The target is a class I SAM-dependent methyltransferase from Methylobacterium. The site centres on a loop rich in acidic and aromatic residues, with nearby helices and strands completing the surface. The binder is an antibody Fv, made of a VH and a VL chain.

Target sequence: MDEETARLVRGSSPESMDVCEISGDAWNDFAEWKSYTSKAYPDFDVCNDPFEQKYDLIVAEQVFEHVRYPWRAAKNMFDGLKEGGYALITTPFIFHIHPTPLDCWRWTPQGMGFMLEDSGFKPENIVTGGWGNYECFLQHAIDQSHAPAVAEHHPMTNHGHIPQMVWGYARKV

Starting Fv: VH: EVQLVQSGAEVKKPGASVKVSCKASGFDSNQYYTHWVRQRPGQGLEWIGWISPNTGKAMFDPKFQGKARITVDASISTAYLELSRLRSDDTAVYYCSRVAMRYWGQGTLVTVSS VL: AVVMTQTPLSLPVTLGQPASISCKSSQSVVSLIGLSQFNWFQQRPGQSPKRLIYLISIRSSGVPDRFSGSGSGTDFTLKISRVEAEDLGVYYCWQGTYYSGTFGQGTKLEIK

This is the structural model for those sequences.
């Protein structure tokens, strides 16, 4: 994921990109985008509310486990992208049930890939994977560790069958 | 014109607290994280933490956890760094920064001496 | 915590010649979301730091094209193709990939 995300940013000047982030704001601190918009429930419901403009990048970190209709959300993101734009999604896999107020889904990389394909992305333009290993799993089981603490136990090795987090990105062509 | 303007130099005794301000002007949004960074005399840069203006959530380097507090007052576009229980080795220039650390304040010298 | 190790810590240079600074992280600077928030900063004497490069290789607006950044994983490099007098100062690498940032120790670029 990091190499593909780096290629996306290096292939397009951030100053030429319109970016939307769903239910988060961290991406506003990563680069100087042409425009940056953060949208969150209840003012924006990614399952039901159409985007009022097209974006070069739409990001949904740790959102899809909390929505009732993730296929609707993914389709809506597809519809909200410019041609050549990217959708980026992250979700938990090995993670405690964490209602805020819902916690509905755990995603494998394959399942996320199918959801993105069902949303209109072509399979050759979809990349999915996982992050985490046995040490991350044990730390989370001991104290319900989240991303910052778990990262300290990540020894540069992922174990594909026990990801803590799953990610996917897809390009609209 | 985009600017980050910090409050003036401070002289404090050990055990005291200090609150440094960072006023933003000319930015196209109030949604930017503010980072705080210190530089002790003759030393390199040390990241202290950041605050999200949207959520009020702050994150800190572990060595500043419980020592530093970061807040924001969006109505006046100002972020604050508060340091408690000051020691002589807290003497440093303190910087604020925004927009993926592109823009930097002028720095605030905090001197802690007995 | 991620440790960022710069080499060299002091880099004597001749004006007009190339310079290269290395930065190594103690672990991959890839976040759970797969981003690498890795930057290079320049600090001239008596001034605030200035961001040169962000996201490993993207030059900030107004930074001359003699500056370039590269790398992946744990190994990153800043290059100056032809050092000019205005380039003298201290250079820092920085990572913020895990929402908790760390600077390298700094590399002082100085005349031979």

Numbering is sequential along each chain. Binder residues are marked VH or VL, and all others belong to the target. In the starting model, VH makes mostly polar contacts with D25, N28, D29 and E32, while VL CDR-L1 lies against W27 and F30. All structures here, and all judgments of how a mutation affects binding, are computed rather than measured.

## Mutant 1: VH 102 and VL 99

This mutant combines R to Q at VH position 102, in CDR-H3, with Y to N at VL position 99, in CDR-L3. It ranks far worse than the starting Fv, which remains the parent sequence.

VH R102 lies against E32 and forms a salt bridge with it, whereas VL Y99 has no consistent contact. Neutral glutamine cannot replace that charge pair, a plausible cause of the drop. However, the mutant cannot be placed reliably on the target, and the two effects cannot be separated.

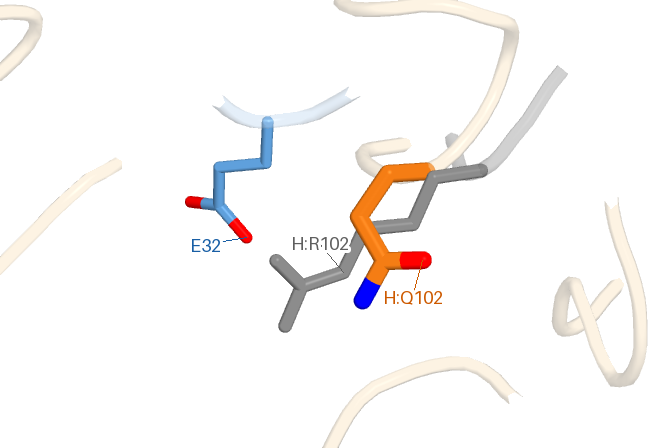
R to Q at VH position 102, with the old side chain in gray, the new one in orange and target E32 in blue. In every panel, a dashed line is a polar contact in that particular model; the text follows the consensus of the predictions, so the two can differ.

## Mutant 2: VH 31

With Q to R at VH position 31, in CDR-H1, computed binding goes up.

The glutamine hydrogen-bonds to N28 only through its own backbone. Arginine keeps that bond, adds others to the backbone and side chain of N28, and rests against N28 and Y36. Its length and multiple hydrogen-bond donors probably suit this polar edge of the site. Next door, VH Y33 gains a bond to the D25 backbone. This mutant becomes the parent sequence.

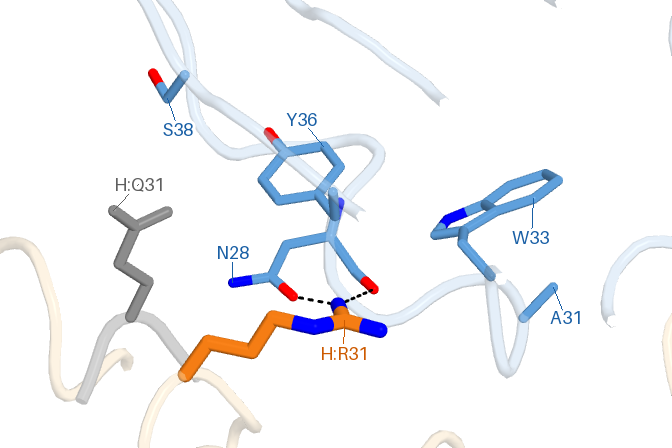
Q to R at VH position 31, with target N28, A31, W33, Y36 and S38.

## Mutant 3: VL 28

Changing S to Y at VL position 28, in CDR-L1, leaves computed binding about the same.

Both side chains touch M156, so the aromatic ring finds no additional partner. Elsewhere, VL I58 loses contact with P14. The parent sequence keeps its serine.

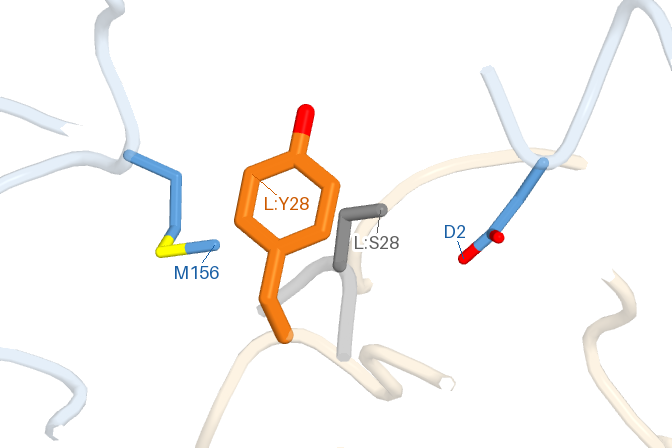
S to Y at VL position 28, with target D2 and M156.

## Mutant 4: VH 54

The mutation is N to L at VH position 54, in CDR-H2, and the mutant is superior by the score.

Asparagine hydrogen-bonds to D25, while leucine only grazes D25, N28, Y36 and S38. These contacts do not readily explain the gain. The lost bond may be dispensable because VH Y33 and VH S52 also serve D25. The leucine is carried forward.

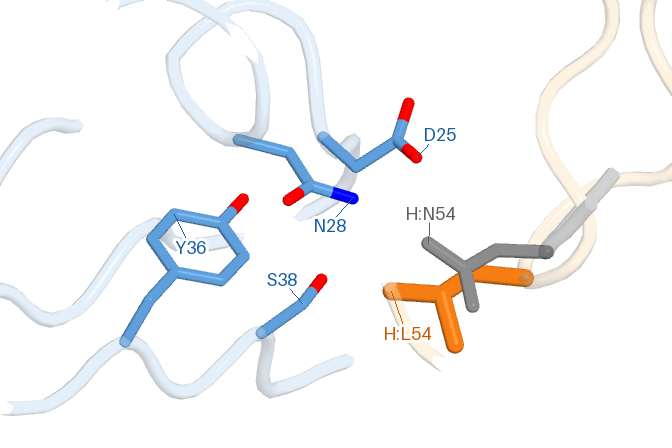
N to L at VH position 54, with target D25, N28, Y36 and S38.

## Mutant 5: VH 33 and VL 55

Y to G at VH position 33, in CDR-H1, accompanies L to E at VL position 55, in CDR-L2. The modelled interaction gets much weaker.

In the parent sequence, VH Y33 hydrogen-bonds to the side chain and backbone of D25 and lies against D25, N28 and D29, while VL L55 touches F30. Glycine removes the whole tyrosine side chain, and glutamate introduces a charge where a hydrophobic contact stood. Either could be costly, but the mutant yields no dependable model of the complex. Neither mutation is kept.

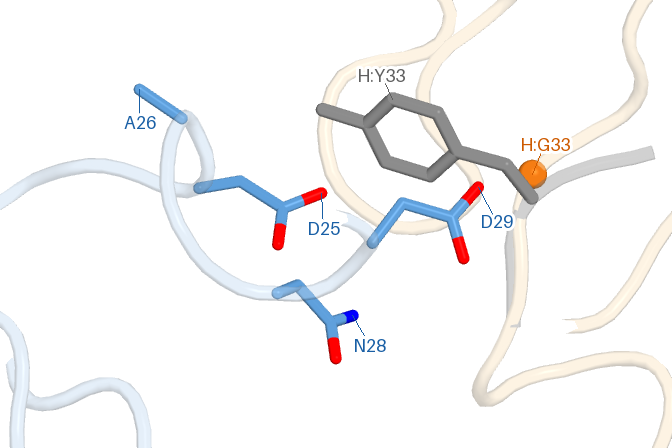
Y to G at VH position 33, with target D25, A26, N28 and D29.

## Mutant 6: VH 58 and VL 56

This mutant pairs A to T at VH position 58, in CDR-H2, with I to A at VL position 56, in CDR-L2. It ranks better.

Neither new residue contacts the target consistently, and of the old pair only VL I56 brushes it, at R10. The Fv shifts, however. VL S31 now meets W27 and F30, and VL L32 meets L88, while packing is lost between VH R31 and N28, VH R102 and E32, and VL V30 and W131. The benefit may come indirectly from this new seating, and it cannot be assigned to one mutation. Both enter the parent sequence.

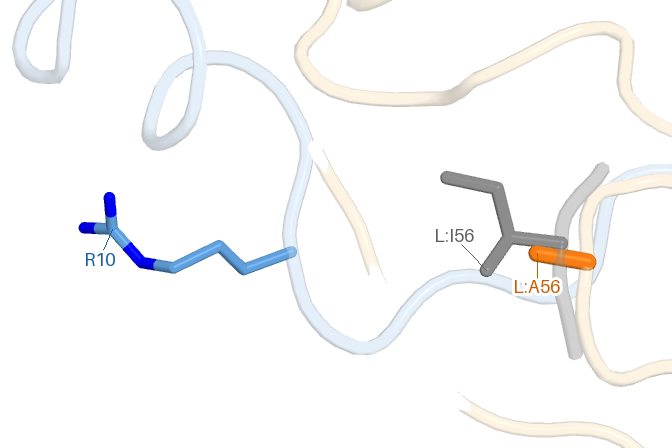
I to A at VL position 56, with target R10.

## Mutant 7: VL 37

With Q to R at VL position 37, in CDR-L1, the ranking is essentially unchanged.

Arginine preserves the glutamine's hydrogen bond to the D29 backbone and its contact with F30, and adds a salt bridge to D29. Meanwhile, VL I33 loses V9. That loss, or the cost of taking charged groups out of water, may cancel the value of the bridge. The glutamine stays.

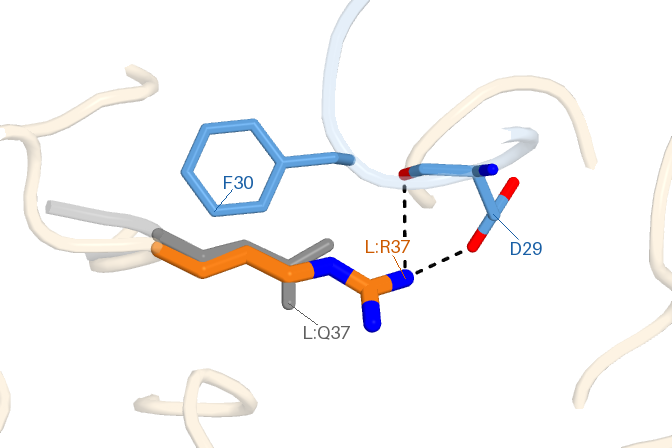
Q to R at VL position 37, with target D29 and F30.

## Mutant 8: VH 33 and VL 99

Y to M at VH position 33 is combined with Y to G at VL position 99. Computed binding goes down.

Methionine still touches N28 and D29 but loses the tyrosine's hydrogen bonds to D25. VL Y99 rests on A26 in the current parent sequence, and glycine gives up that contact. VH R31 also loses its bond to the N28 backbone. New contacts from VH T55 to D25 and VH L54 to Y36 apparently fail to compensate. Either mutation may contribute, and both are dropped.

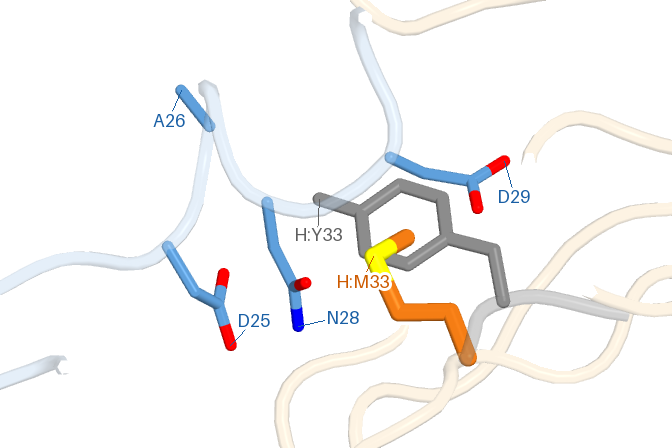
Y to M at VH position 33, with target D25, A26, N28 and D29.

## Mutant 9: VH 31 and VL 35

Here R to Q at VH position 31 comes with L to P at VL position 35, in CDR-L1. The mutant is inferior by the score.

Of the arginine's contacts, glutamine retains only the bond from its own backbone to N28. Proline keeps the leucine's contact with F30 and adds W27. The Fv moves, gaining hydrogen bonds from the VL G34 backbone to E61 and from VL S36 to D2, but drawing VL S31 away from W27 and F30. Given mutant 2, loss of the arginine is a likely cause. The parent sequence stands.

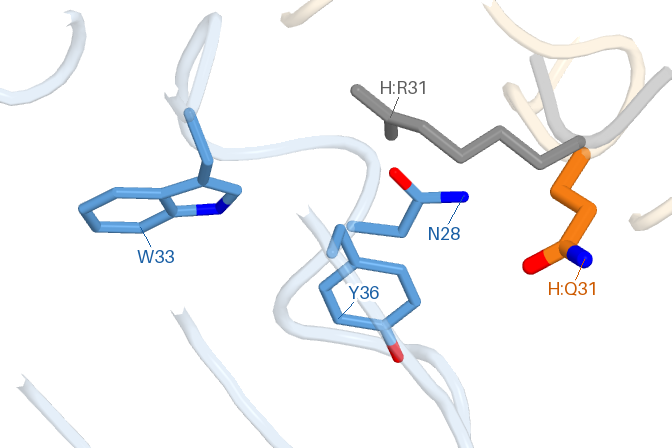
R to Q at VH position 31, with target N28, W33 and Y36.

## Mutant 10: VL 33

After I to L at VL position 33, in CDR-L1, the modelled interaction is about as strong as before.

Isoleucine touches V9 and W27, whereas leucine touches W27, L57 and Y169. This hydrophobic patch seems to accept either isomer, with W27 as the constant partner. The isoleucine is retained.

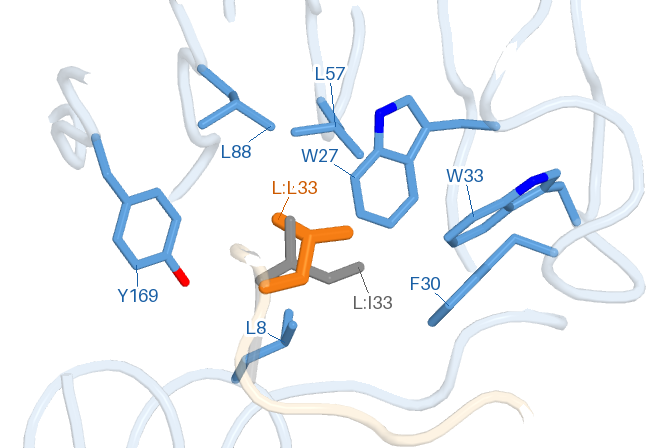
I to L at VL position 33, with target residues including W27, F30, L57 and Y169.

## Mutant 11: VH 31

R to Q at VH position 31 is now made alone. Computed binding goes down sharply.

The arginine's additional hydrogen bonds to N28 disappear, along with its contact with Y36. VH Y33 also loses its bond to the D25 backbone and its packing against N28, and VL S31 leaves W27. The arginine thus appears to support neighbouring contacts as well as its own, and it stays in the parent sequence. The smaller drop in mutant 9 suggests that the proline there offsets part of this loss.

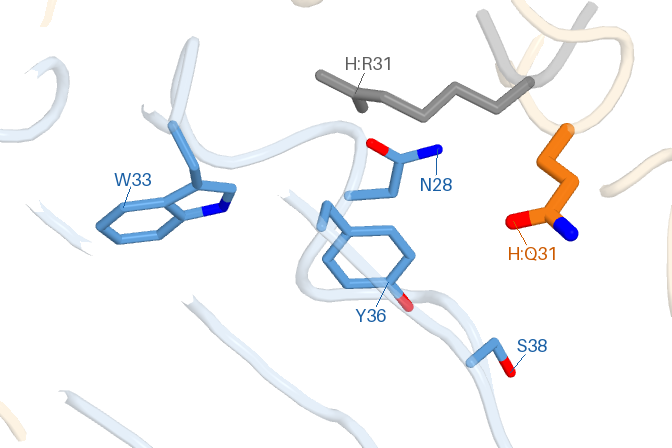
R to Q at VH position 31, with target N28, W33, Y36 and S38.

## Mutant 12: VH 33

The mutant with Y to I at VH position 33 ranks worse.

Like methionine, isoleucine maintains contact with N28 and D29 but cannot hydrogen-bond to D25. VH T55 again picks up a bond to D25 without making good the difference. Hydrophobic bulk alone seems insufficient here, where tyrosine supplies both a broad ring and a hydroxyl group. The tyrosine is kept.

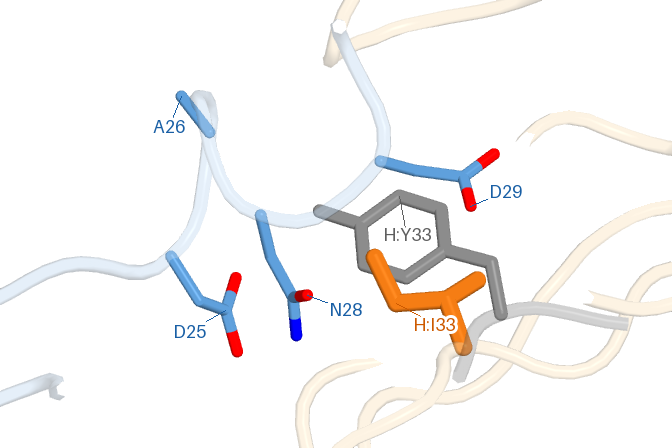
Y to I at VH position 33, with target D25, A26, N28 and D29.

## Mutant 13: VH 100

With A to G at VH position 100, in CDR-H3, the mutant is far inferior by the score.

Both residues bond to D29 through their backbone, and the only contact lost is between VL Y54 and E32. This hardly explains so large an effect. Glycine may make CDR-H3 more flexible, or the missing methyl group may loosen packing within the Fv. The alanine remains.

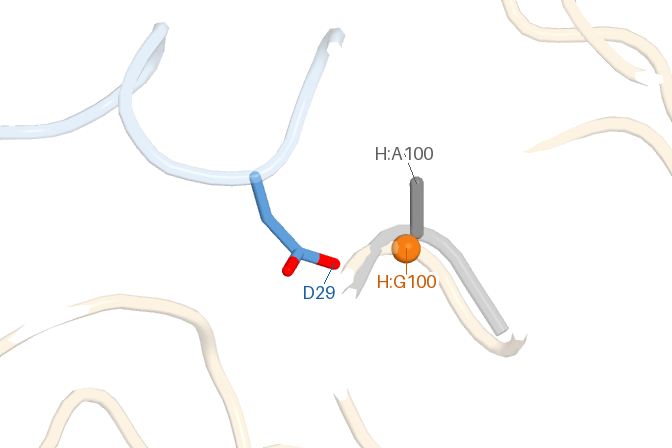
A to G at VH position 100, with target D29.

## Mutant 14: VL 54

The mutation is Y to F at VL position 54, in the framework. The modelled interaction gets far weaker.

Tyrosine hydrogen-bonds to E15, in a helix, and lies against E32. Phenylalanine lacks the hydroxyl and touches A31 instead. As the Fv shifts, VL L35 gains W27, but VL S31 loses it and VL L32 leaves L88 and W167. The hydroxyl probably helps hold VL in position. The parent sequence is unchanged.

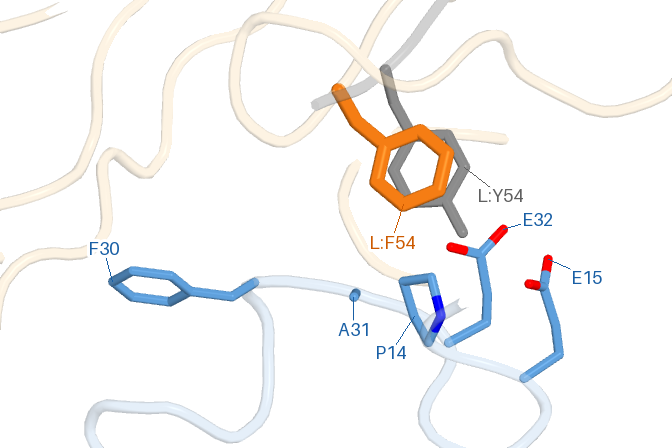
Y to F at VL position 54, with target P14, E15, F30, A31 and E32.

## Mutant 15: VL 32

Changing L to H at VL position 32, in CDR-L1, gives a mutant that ranks much worse.

Leucine sits among the hydrophobic residues M1, L88 and W167. The more polar histidine instead bonds to E61 and touches W131 and M165. The Fv settles differently, making some new contacts but separating VL S31 from W27 and F30, and VL I33 from V9. The new hydrogen bond appears a poor exchange for the original nonpolar fit. The leucine is kept.

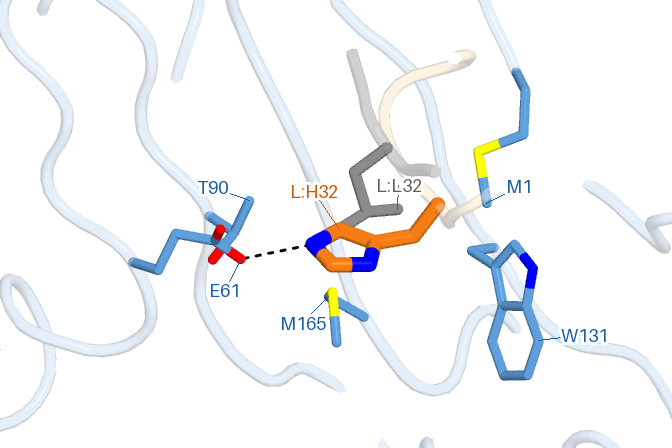
L to H at VL position 32, with the old binder overlaid on the new pose, beside target M1, E61, T90, W131 and M165.

## What the target wants from a binder

The best design overall is mutant 6, which ranks far better than the starting Fv. It carries Q to R at VH position 31, N to L at VH position 54, A to T at VH position 58 and I to A at VL position 56, and its interface is predicted with confidence.

Final Fv: VH: EVQLVQSGAEVKKPGASVKVSCKASGFDSNRYYTHWVRQRPGQGLEWIGWISPLTGKTMFDPKFQGKARITVDASISTAYLELSRLRSDDTAVYYCSRVAMRYWGQGTLVTVSS VL: AVVMTQTPLSLPVTLGQPASISCKSSQSVVSLIGLSQFNWFQQRPGQSPKRLIYLASIRSSGVPDRFSGSGSGTDFTLKISRVEAEDLGVYYCWQGTYYSGTFGQGTKLEIK

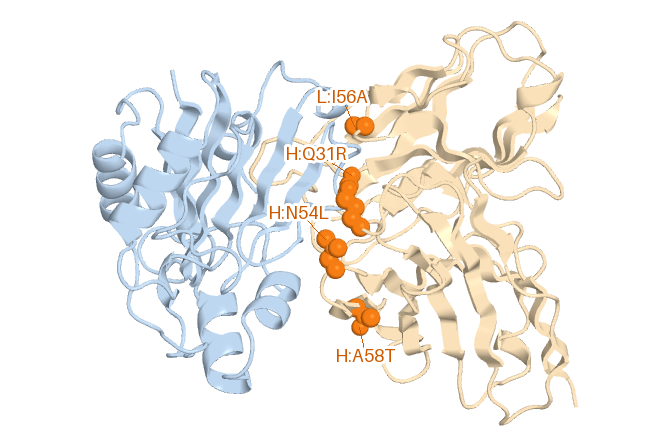
The whole final complex, with the target in pale blue, the binder in pale orange and side chains that differ from the start as orange spheres.

Along the acidic loop, the predictions favor hydrogen-bond donors with reach, above all arginine at VH 31 for N28 and tyrosine at VH 33 for D25. In the model, VH S52 also bonds to D25, while VH H35, VH A100 and VL Q37 hold D29. VH R102 and VL R51 pair with E32, though neither is tested alone. The hydroxyl of VL Y54 links the binder to E15.

On the hydrophobic side, the predictions favor aliphatic residues: leucine at VL 32 against M1, L88 and W167, and isoleucine or leucine at VL 33 against W27. VL S31, VL L35 and VL L55 cover F30. At the margins, they favor leucine at VH 54 and the combination of VH T58 with VL A56, for reasons that direct contacts leave unclear.

The changes to avoid, by these predictions, are glutamine at VH 31, nonpolar replacements for the tyrosines at VH 33 and VL 54, glycine at VH 100 and histidine at VL 32. Extra bulk at VL 28 and an extra salt bridge at VL 37 bring no computed gain, so a new contact must be weighed against what happens across the rest of the interface.